A nanobody against a DUF1805 protein, mutation by mutation

A phenylalanine, set in a helix with a glutamate beside it, marked the binding site on the DUF1805 domain-containing protein of Massilicoli timonensis. The site also took in the target's N-terminal strand and several charged side chains. The binder was a nanobody of 125 residues. Every structure here was computed, as was every verdict on whether a mutation helped or hurt binding, and nothing was measured.

Target sequence: MKTMQLHGEYFIAVTIRLPHNEIRLITCTHGILCTAQFSVSFTQEHRSQCVMAIVEQGDSFEELLESQIISCTAAAAAKGITVGMSGEEALFGMFS

Starting nanobody: DVQLVESGGGLVNPGGSLRLSCAASGRTSSIKAMGWFRQAPGKEREFVVAISGDRIISDAVSLEGRFTISRDNAKNTVYLQINSLRPEDTAVYYCASQLKTSRSDIFDRDGYSYWGQGTLVTVSS

The two are predicted to dock like this:
Amino acid sequence: MKTMQLHGEYFIAVTIRLPHNEIRLITCTHGILCTAQFSVSFTQEHRSQCVMAIVEQGDSFEELLESQIISCTAAAAAKGITVGMSGEEALFGMFS
Amino acid sequence: DVQLVESGGGLVNPGGSLRLSCAASGRTSSIKAMGWFRQAPGKEREFVVAISGDRIISDAVSLEGRFTISRDNAKNTVYLQINSLRPEDTAVYYCASQLKTSRSDIFDRDGYSYWGQGTLVTVSS
């Protein structure tokens, strides 16, 4: 687990190691930037309460930040987060 | 090619502070990230902190915010401010640069292409 500082804000960079895979996500008190694979572990009820932006893949944290989000939760959309944003743009959208 | 020159190491008392410098020269426009690593006696070289653009990544849990990186773009120099020094901080501190062609995370030691010679920090016990 690593601390990430970006534009003066603080995030947690998390790596989950699996037998044949690694799952990466970036979290803060305002929401989650994650992969499609990770997002399926949430129930639909849980996802409706969570500010979540989702990219297709994240083989590095750089990829998470630079990739376009492919979906987001209703709570994220209420903050103005939209499909096509970069992961970084989506993360900062969570602060609104 | 990139050349890195570290300075600022030395002997310091517990609770003291040091500021390390790393000046980059050569093909500095090819640099994506600058990082600090350290190697204590008998241990592997480990990540401390790195900077790329406005992003800073640190192993803050083990370092408890005592290590601060900063950068002077005009001088192609990064600094490592080390506060509240403890005997376990005794190590050779290495500056390294990661190229824009790297797809590795900036904390990944294997993604760094150029390394300085290191500067020794000794905290008396």
């Amino acid at each position: 687990m690593k601390t990430m500082q970006l534009h003066g804000e603080y995030f947690i960079a998390v790596t989950i190691r699996l037998p044949h895979n690694e799952i990466r996500l970036i979290t803060c008190t305002h929401g989650i930037l994650c992969t499609a694979q990770f997002s399926v572990s949430f129930t639909q009820e849980h996802r409706s309460q969570c500010v979540m932006a989702i990219v297709e893949q994240g083989d590095s944290f750089e990829e998470l930040l630079e990739s376009q989000i492919i979906s987001c939760t209703a709570a994220a959309a209420a903050k103005g987060i939209t499909v096509g944003m970069s992961g970084e743009e989506a993360l900062f959208g969570m602060f609104s | 090619d990139v050349q890195l020159v570290e300075s600022g190491g030395g002997l310091v008392n517990p609770g003291g502070s040091l500021r390390l410098s790393c000046a980059a020269s050569g093909r500095t426009s090819s640099i994506k990230a600058m990082g600090w690593f350290r190697q204590a006696p008998g241990k592997e070289r480990e990540f401390v902190v790195a900077i790329s653009g406005d992003r800073i990544i640190s192993d803050a849990v083990s370092l408890e915010g005592r290590f601060t990186i900063s950068r002077d773009n005009a001088k192609n120099t990064v600094y490592l401010q080390i506060n509240s020094l403890r005997p376990e901080d005794t190590a050779v501190y290495y500056c390294a640069s990661q190229l824009k062609t790297s797809r590795s995370d900036i904390f990944d030691r294997d993604g760094y292409s150029y390394w300085g010679q290191g500067t020794l920090v000794t905290v008396s016990s």

Residues are numbered sequentially along each chain, without an antibody numbering scheme. In the starting model, the nanobody's CDR2 loop paired with the target's N-terminal strand through backbone hydrogen bonds, while CDR3 lay against the target's Phe61. Each variant was built on the best design so far, the incumbent, and compared with it. All mutations were in the nanobody.

The first variant was Asp105Ser, in CDR3. The aspartate had rested against the target's Ser60 and Phe61 and formed a hydrogen bond to the Phe61 backbone. The mutation was predicted to diminish binding sharply, and it was dropped. No reliable model of the complex emerged, but serine is shorter and uncharged, so the carboxylate's reach or charge may have mattered.

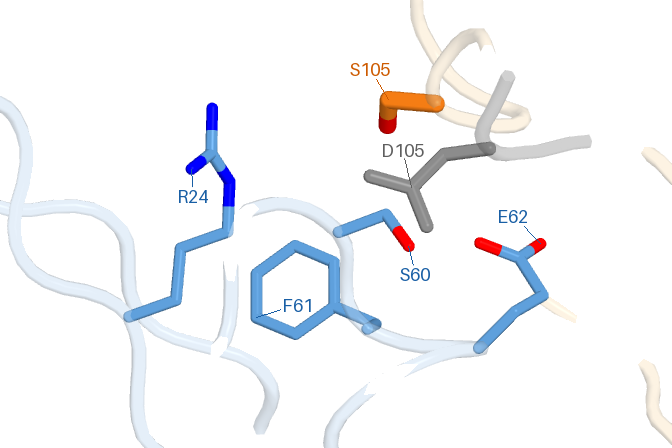
Asp105Ser, with the old side chain in gray, the new one in orange, and target residues Arg24, Ser60, Phe61 and Glu62 in blue. Only one of the repeated predictions is pictured each time, with dashes for its possible hydrogen bonds; only those that persist from model to model count as bonds in the text.

Ile56Leu altered a CDR2 residue whose backbone was hydrogen-bonded to that of the target's Gln5. Predicted affinity fell, and isoleucine stayed. Leucine kept the same bond, so the contacts did not explain the loss. One possibility is that isoleucine, which branches at its beta carbon, better supported the extended shape needed for strand pairing.

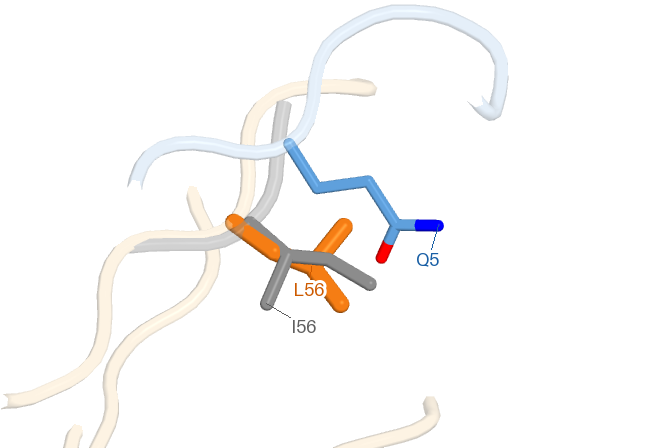
Ile56Leu beside the target's Gln5.

Phe107Asp replaced a CDR3 ring that lay against the target's Lys2 and Phe61. Predicted affinity was essentially unchanged, and the incumbent stood. The aspartate gave up Phe61 but stayed against Lys2 and formed a salt bridge with it, which may have offset the lost aromatic contact.

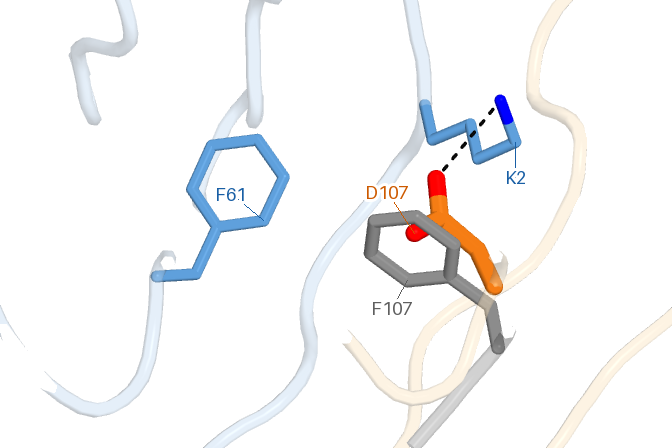
Phe107Asp with the target's Lys2 and Phe61.

Asp54Arg/Phe107Asp paired that mutation with a charge reversal in CDR2, where Asp54 had touched the target's His7 and made a hydrogen bond to it. The calculation strongly disfavored the pair, which was discarded, and gave no dependable pose. Since Phe107Asp alone had been neutral, suspicion fell on Arg54, at least in this background and with this partner.

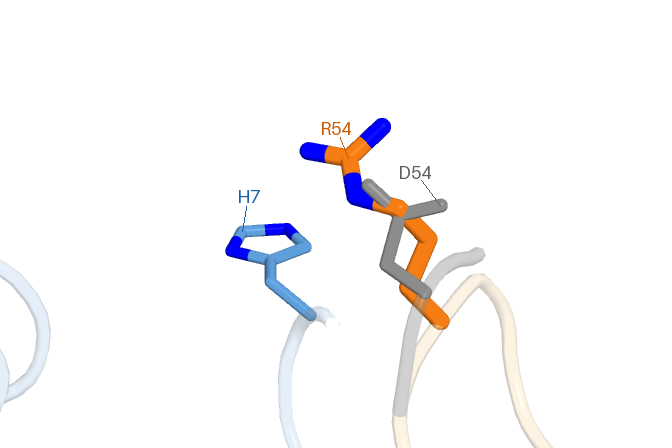
Asp54Arg, one mutation of the pair, near the target's His7.

Ser58Asp changed another strand-pairing residue of CDR2, bonded backbone to backbone with the target's Thr3. Binding was predicted to hold about steady, and the mutation was not adopted. The hydrogen bond survived, as is reasonable for an interaction that uses no side-chain atoms.

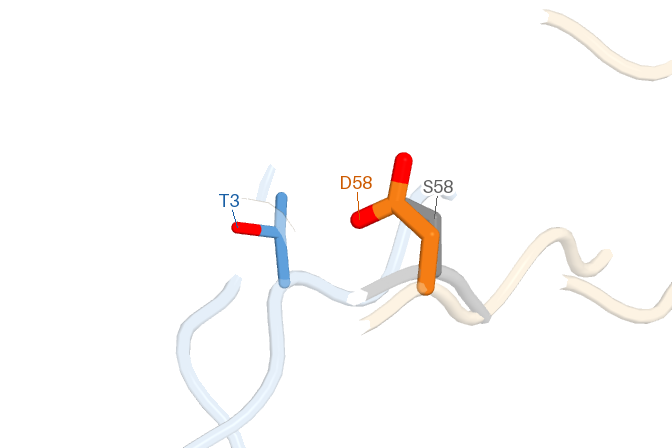
Ser58Asp beside the target's Thr3.

Ile56Phe/Ser58Asn changed both residues whose backbones bonded to the target's Gln5 and Thr3. Predicted affinity fell steeply, leaving the incumbent in place. The complex could not be modelled with confidence. Phenylalanine lacks beta branching, as leucine does, and asparagine is a poor strand former, so either or both could have unsettled the pairing.

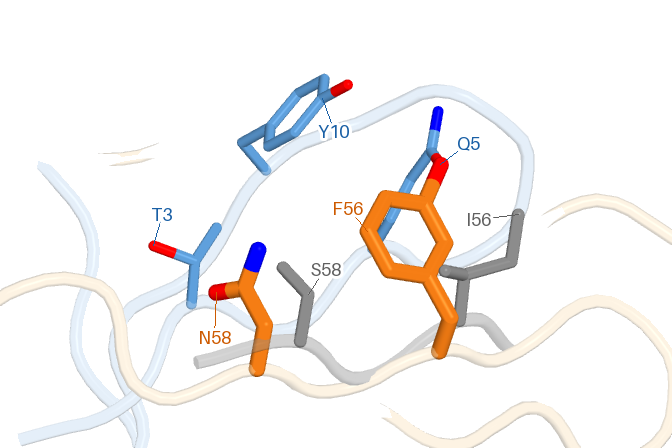
Ile56Phe/Ser58Asn with the target's Thr3, Gln5 and Tyr10.

Arg55Ile replaced a CDR2 arginine that leaned on the target's Leu6 and Leu65. It was predicted to boost binding greatly, and this variant became the incumbent. The isoleucine nestled against the target's Met4, Glu62 and Leu65, between strand and helix. A compact hydrophobic side chain probably suited this largely nonpolar patch better than a long, charged one.

The surrounding contacts shifted too. The nanobody's Ser52 gained a hydrogen bond to the target's Glu62, while its Lys32 lost a salt bridge to that residue. Asp105 left Ser60 and the Phe61 backbone, formed a salt bridge with the target's Arg17, and came close to the like-charged Glu22.

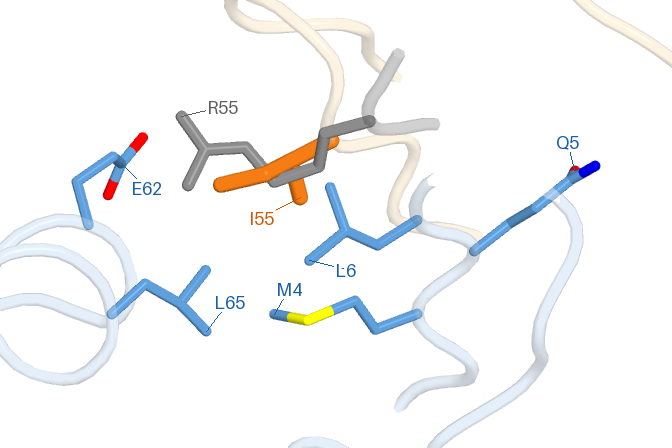
Arg55Ile among the target's Met4, Gln5, Leu6, Glu62 and Leu65.

Phe107Tyr, made on the Ile55 design, added a hydroxyl to the ring that touched the target's Lys2 and Phe61. The mutation was expected to reduce affinity and was set aside. Tyrosine kept both contacts and gained a hydrogen bond to the target's Thr15. Among other shifts, the nanobody's Asp105 and Asp108 lost their salt bridges to Arg17, and its Ala60 came away from Thr3. Accommodating the larger side chain may have cost more than the new bond returned.

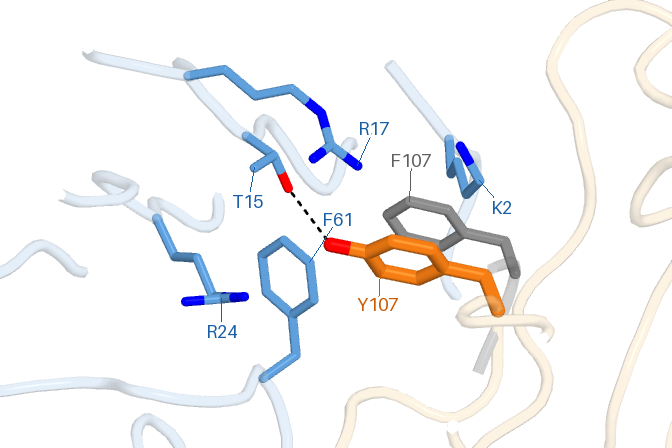
Phe107Tyr with the target's Lys2, Thr15, Arg17, Arg24 and Phe61.

Ser58Asp was then tried in the Ile55 background, where the serine still paired with the target's Thr3. This time the calculation disfavored it, and serine was retained. The backbone bond again persisted, so the contacts offered no explanation. A mutation that looked neutral in one design had not stayed neutral in another.

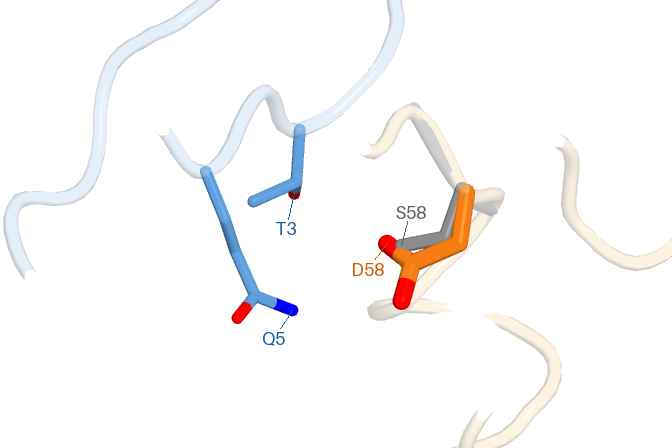
Ser58Asp alongside the target's Thr3 and Gln5.

Asp105Leu removed a carboxylate that now had a hydrogen bond to the target's Thr15 and salt bridges to Arg17 and Arg24, while touching Phe61 and sitting near Glu22. Predicted affinity plunged, and the aspartate was kept. No trustworthy pose was found. Leucine is roughly similar in size but can neither accept hydrogen bonds nor balance arginines, which suggested that this spot needed more than a matching shape.

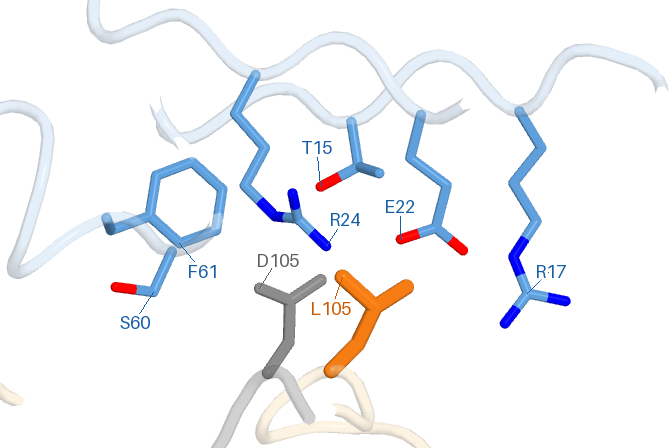
Asp105Leu amid the target's Thr15, Arg17, Glu22, Arg24, Ser60 and Phe61.

Ile56Pro/Arg103Ile combined a mutation in each loop. Ile56 had both touched and backbone-bonded to the target's Gln5, whereas Arg103 in CDR3 only grazed the target's Asp59. The pair was expected to reduce affinity severely and was rejected, with no convincing pose to inspect. Proline has no amide hydrogen and fits poorly into paired strands, making it the likelier cause, although neither mutation was tested alone.

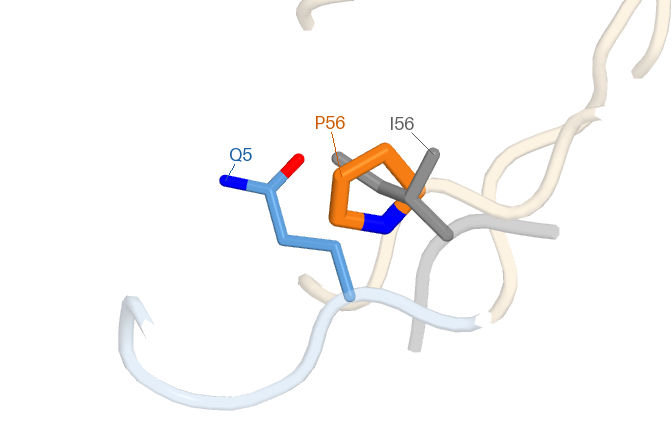
Ile56Pro by the target's Gln5, with the variant laid onto the earlier design's pose.

Phe107Ser/Asp110Gly took away the ring lying on the target's Lys2 and Phe61, along with a CDR3 aspartate that had no stable target contact. The calculation was indifferent, so the incumbent remained. Ser107 only brushed Lys2, Gly110 made no lasting contact, and Asp105 lost its bridge to Arg17. Meanwhile, the nanobody's Ile57 came against Phe61, Ser58 gained a hydrogen bond to Thr3, and Arg103 formed a salt bridge with the target's Glu63. These gains may have compensated.

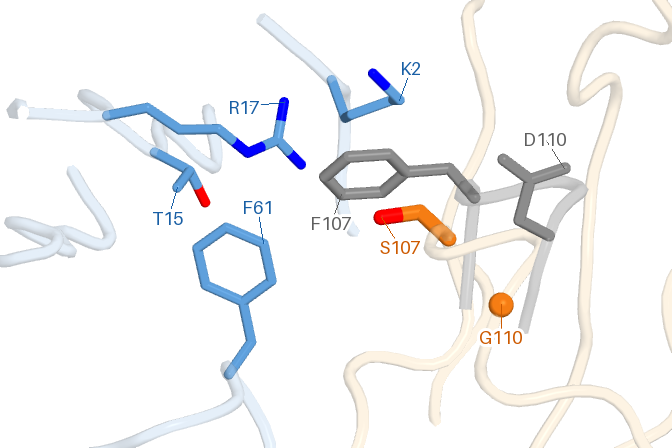
Phe107Ser/Asp110Gly with the target's Lys2, Thr15, Arg17 and Phe61.

Phe107Thr exchanged the same ring, with its Lys2 and Phe61 contacts, for a small branched side chain. Predicted affinity hardly moved, and the mutation was not carried forward. Threonine touched Lys2, Ile57 again took up contact with Phe61, and the nanobody's Lys32 regained its salt bridge to Glu62. Both Asp105 and Asp108 let go of Arg17, so losing those bridges was probably not enough to explain the tyrosine result.

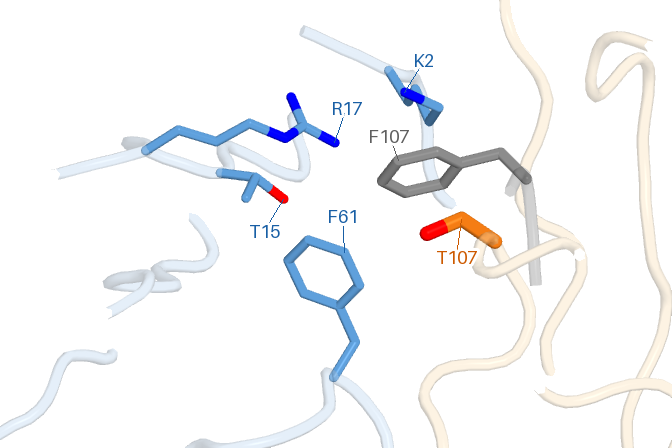
Phe107Thr with the target's Lys2, Thr15, Arg17 and Phe61.

Ser52Arg/Asp105Glu lengthened two side chains. Ser52 in CDR2 had been hydrogen-bonded to the target's Glu62, and Asp105 had engaged Thr15, Arg17 and Arg24. The variant was predicted to diminish binding markedly and went no further. Arg52 did form a salt bridge with Glu62. Glu105 kept Arg24 but traded Thr15 and Arg17 for Ser60 and the Phe61 backbone, while the nanobody's Asp59 lost Lys2 and its Asp108 lost Arg17. The charges were complementary, so the added length at either position may have spoiled the fit.

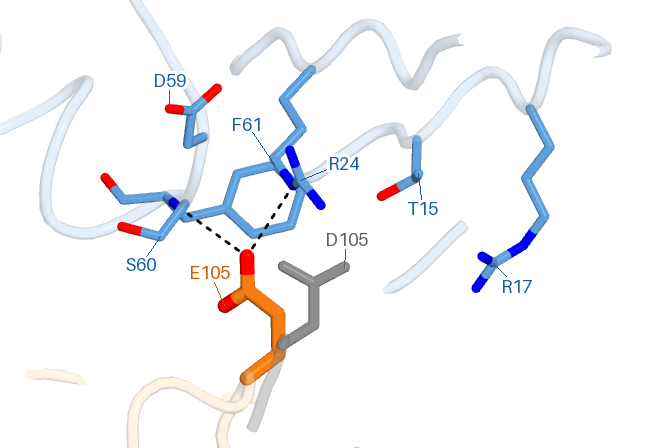
Asp105Glu, one mutation of the pair, with the target's Thr15, Arg17, Arg24, Asp59, Ser60 and Phe61.

Asp54Arg/Ser104Arg introduced two arginines. Asp54 had been resting against the target's His7, and Ser104 in CDR3 had no persistent target contact. Predicted affinity rose, and the variant took over as incumbent. Arg54 lay against the target's Leu6 and Glu88 and formed a salt bridge with the latter, while Arg104 still made no steady contact. Ile55 lost touch with Leu65, and Asp105 with Phe61.

The new salt bridge was a plausible source of the gain, but the two mutations were not separated. Arg54 had also appeared in a strongly disfavored variant, next to Arg55 and together with Asp107. Its value therefore seemed to depend on context, perhaps on no longer having a positively charged neighbor.

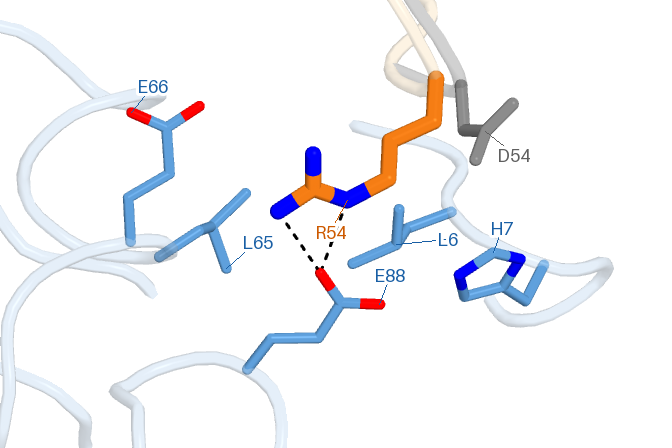
Asp54Arg, one mutation of the pair, with the target's Leu6, His7, Leu65, Glu66 and Glu88.

Asp105Trp/Ile106Lys was built on this new incumbent. Asp105 still bonded to the target's Thr15, Arg17 and Arg24, and Ile106 only skimmed Glu62. The calculation heavily disfavored the pair, which was abandoned, and could not place the nanobody reliably. Losing the carboxylate fitted the earlier results at position 105, though the lysine may have contributed.

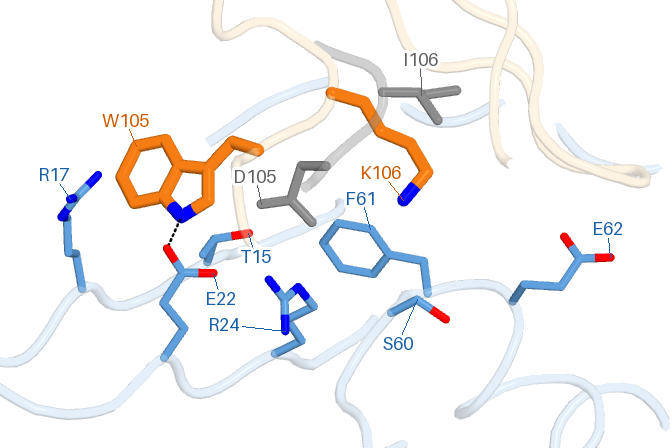
Asp105Trp/Ile106Lys with the target's Thr15, Arg17, Glu22, Arg24, Ser60, Phe61 and Glu62.

Ile106Ser/Phe107Leu shrank two adjacent CDR3 residues, the first in glancing contact with the target's Glu62 and the second against Lys2 and Phe61. Predicted affinity fell a long way, and the incumbent held. Both new side chains made only marginal contact with those partners. Arg54 gained a hydrogen bond to His7 but no longer lay against Leu6 and Glu88. Small residues at 107 had been tolerated before, so Ile106 may have helped shape the loop, but the contacts did not settle the cause.

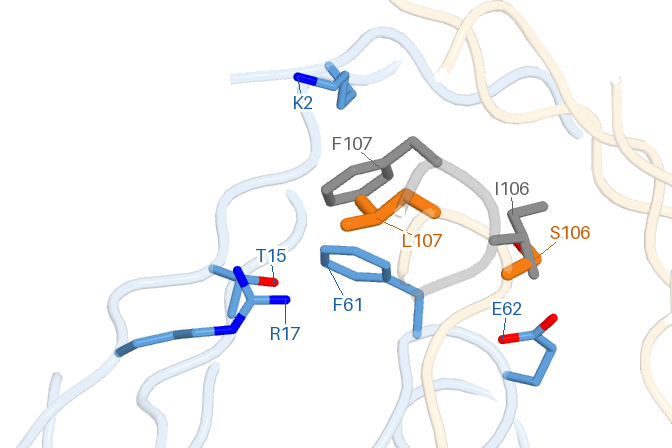
Ile106Ser/Phe107Leu with the target's Lys2, Thr15, Arg17, Phe61 and Glu62.

The best design overall carried Asp54Arg/Arg55Ile/Ser104Arg. Its interface was modelled with confidence, and it was predicted to bind far better than the starting nanobody.

Final nanobody: DVQLVESGGGLVNPGGSLRLSCAASGRTSSIKAMGWFRQAPGKEREFVVAISGRIIISDAVSLEGRFTISRDNAKNTVYLQINSLRPEDTAVYYCASQLKTSRRDIFDRDGYSYWGQGTLVTVSS

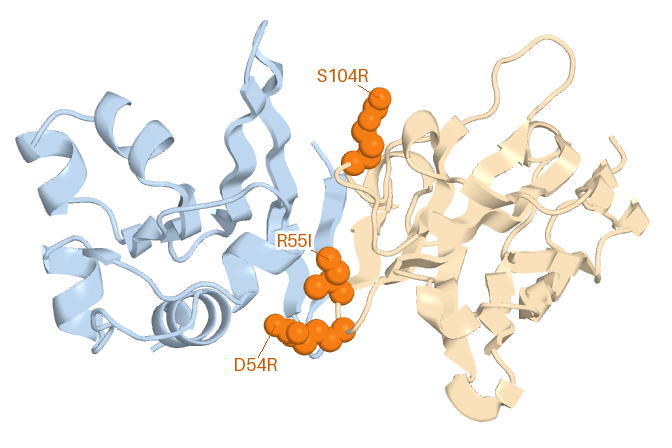
The whole final complex, with the target in pale blue, the nanobody in pale orange, and side chains that differ from the start as orange spheres.

For this target, the predictions favored a CDR2 strand paired with the target's Thr3 and Gln5, with isoleucine at nanobody position 56 and serine at 58. They favored a compact hydrophobic residue at 55, facing the target's Met4 and helix, where isoleucine gave the largest predicted gain. With Ile55 present, they favored arginine at 54, reaching the target's Glu88, though only as tested alongside Arg104. At 105 they favored aspartate, facing the target's Thr15, Arg17 and Arg24, and every variant that replaced it was strongly disfavored.

Position 107 was more forgiving, accepting small polar residues with no predicted gain, but tyrosine was disfavored. The predictions also argued against replacing Ile56, putting aspartate at 58 once Ile55 was present, lengthening 52 and 105 together, or shrinking 106 and 107 together. A new hydrogen bond or salt bridge was not in itself enough to raise predicted affinity.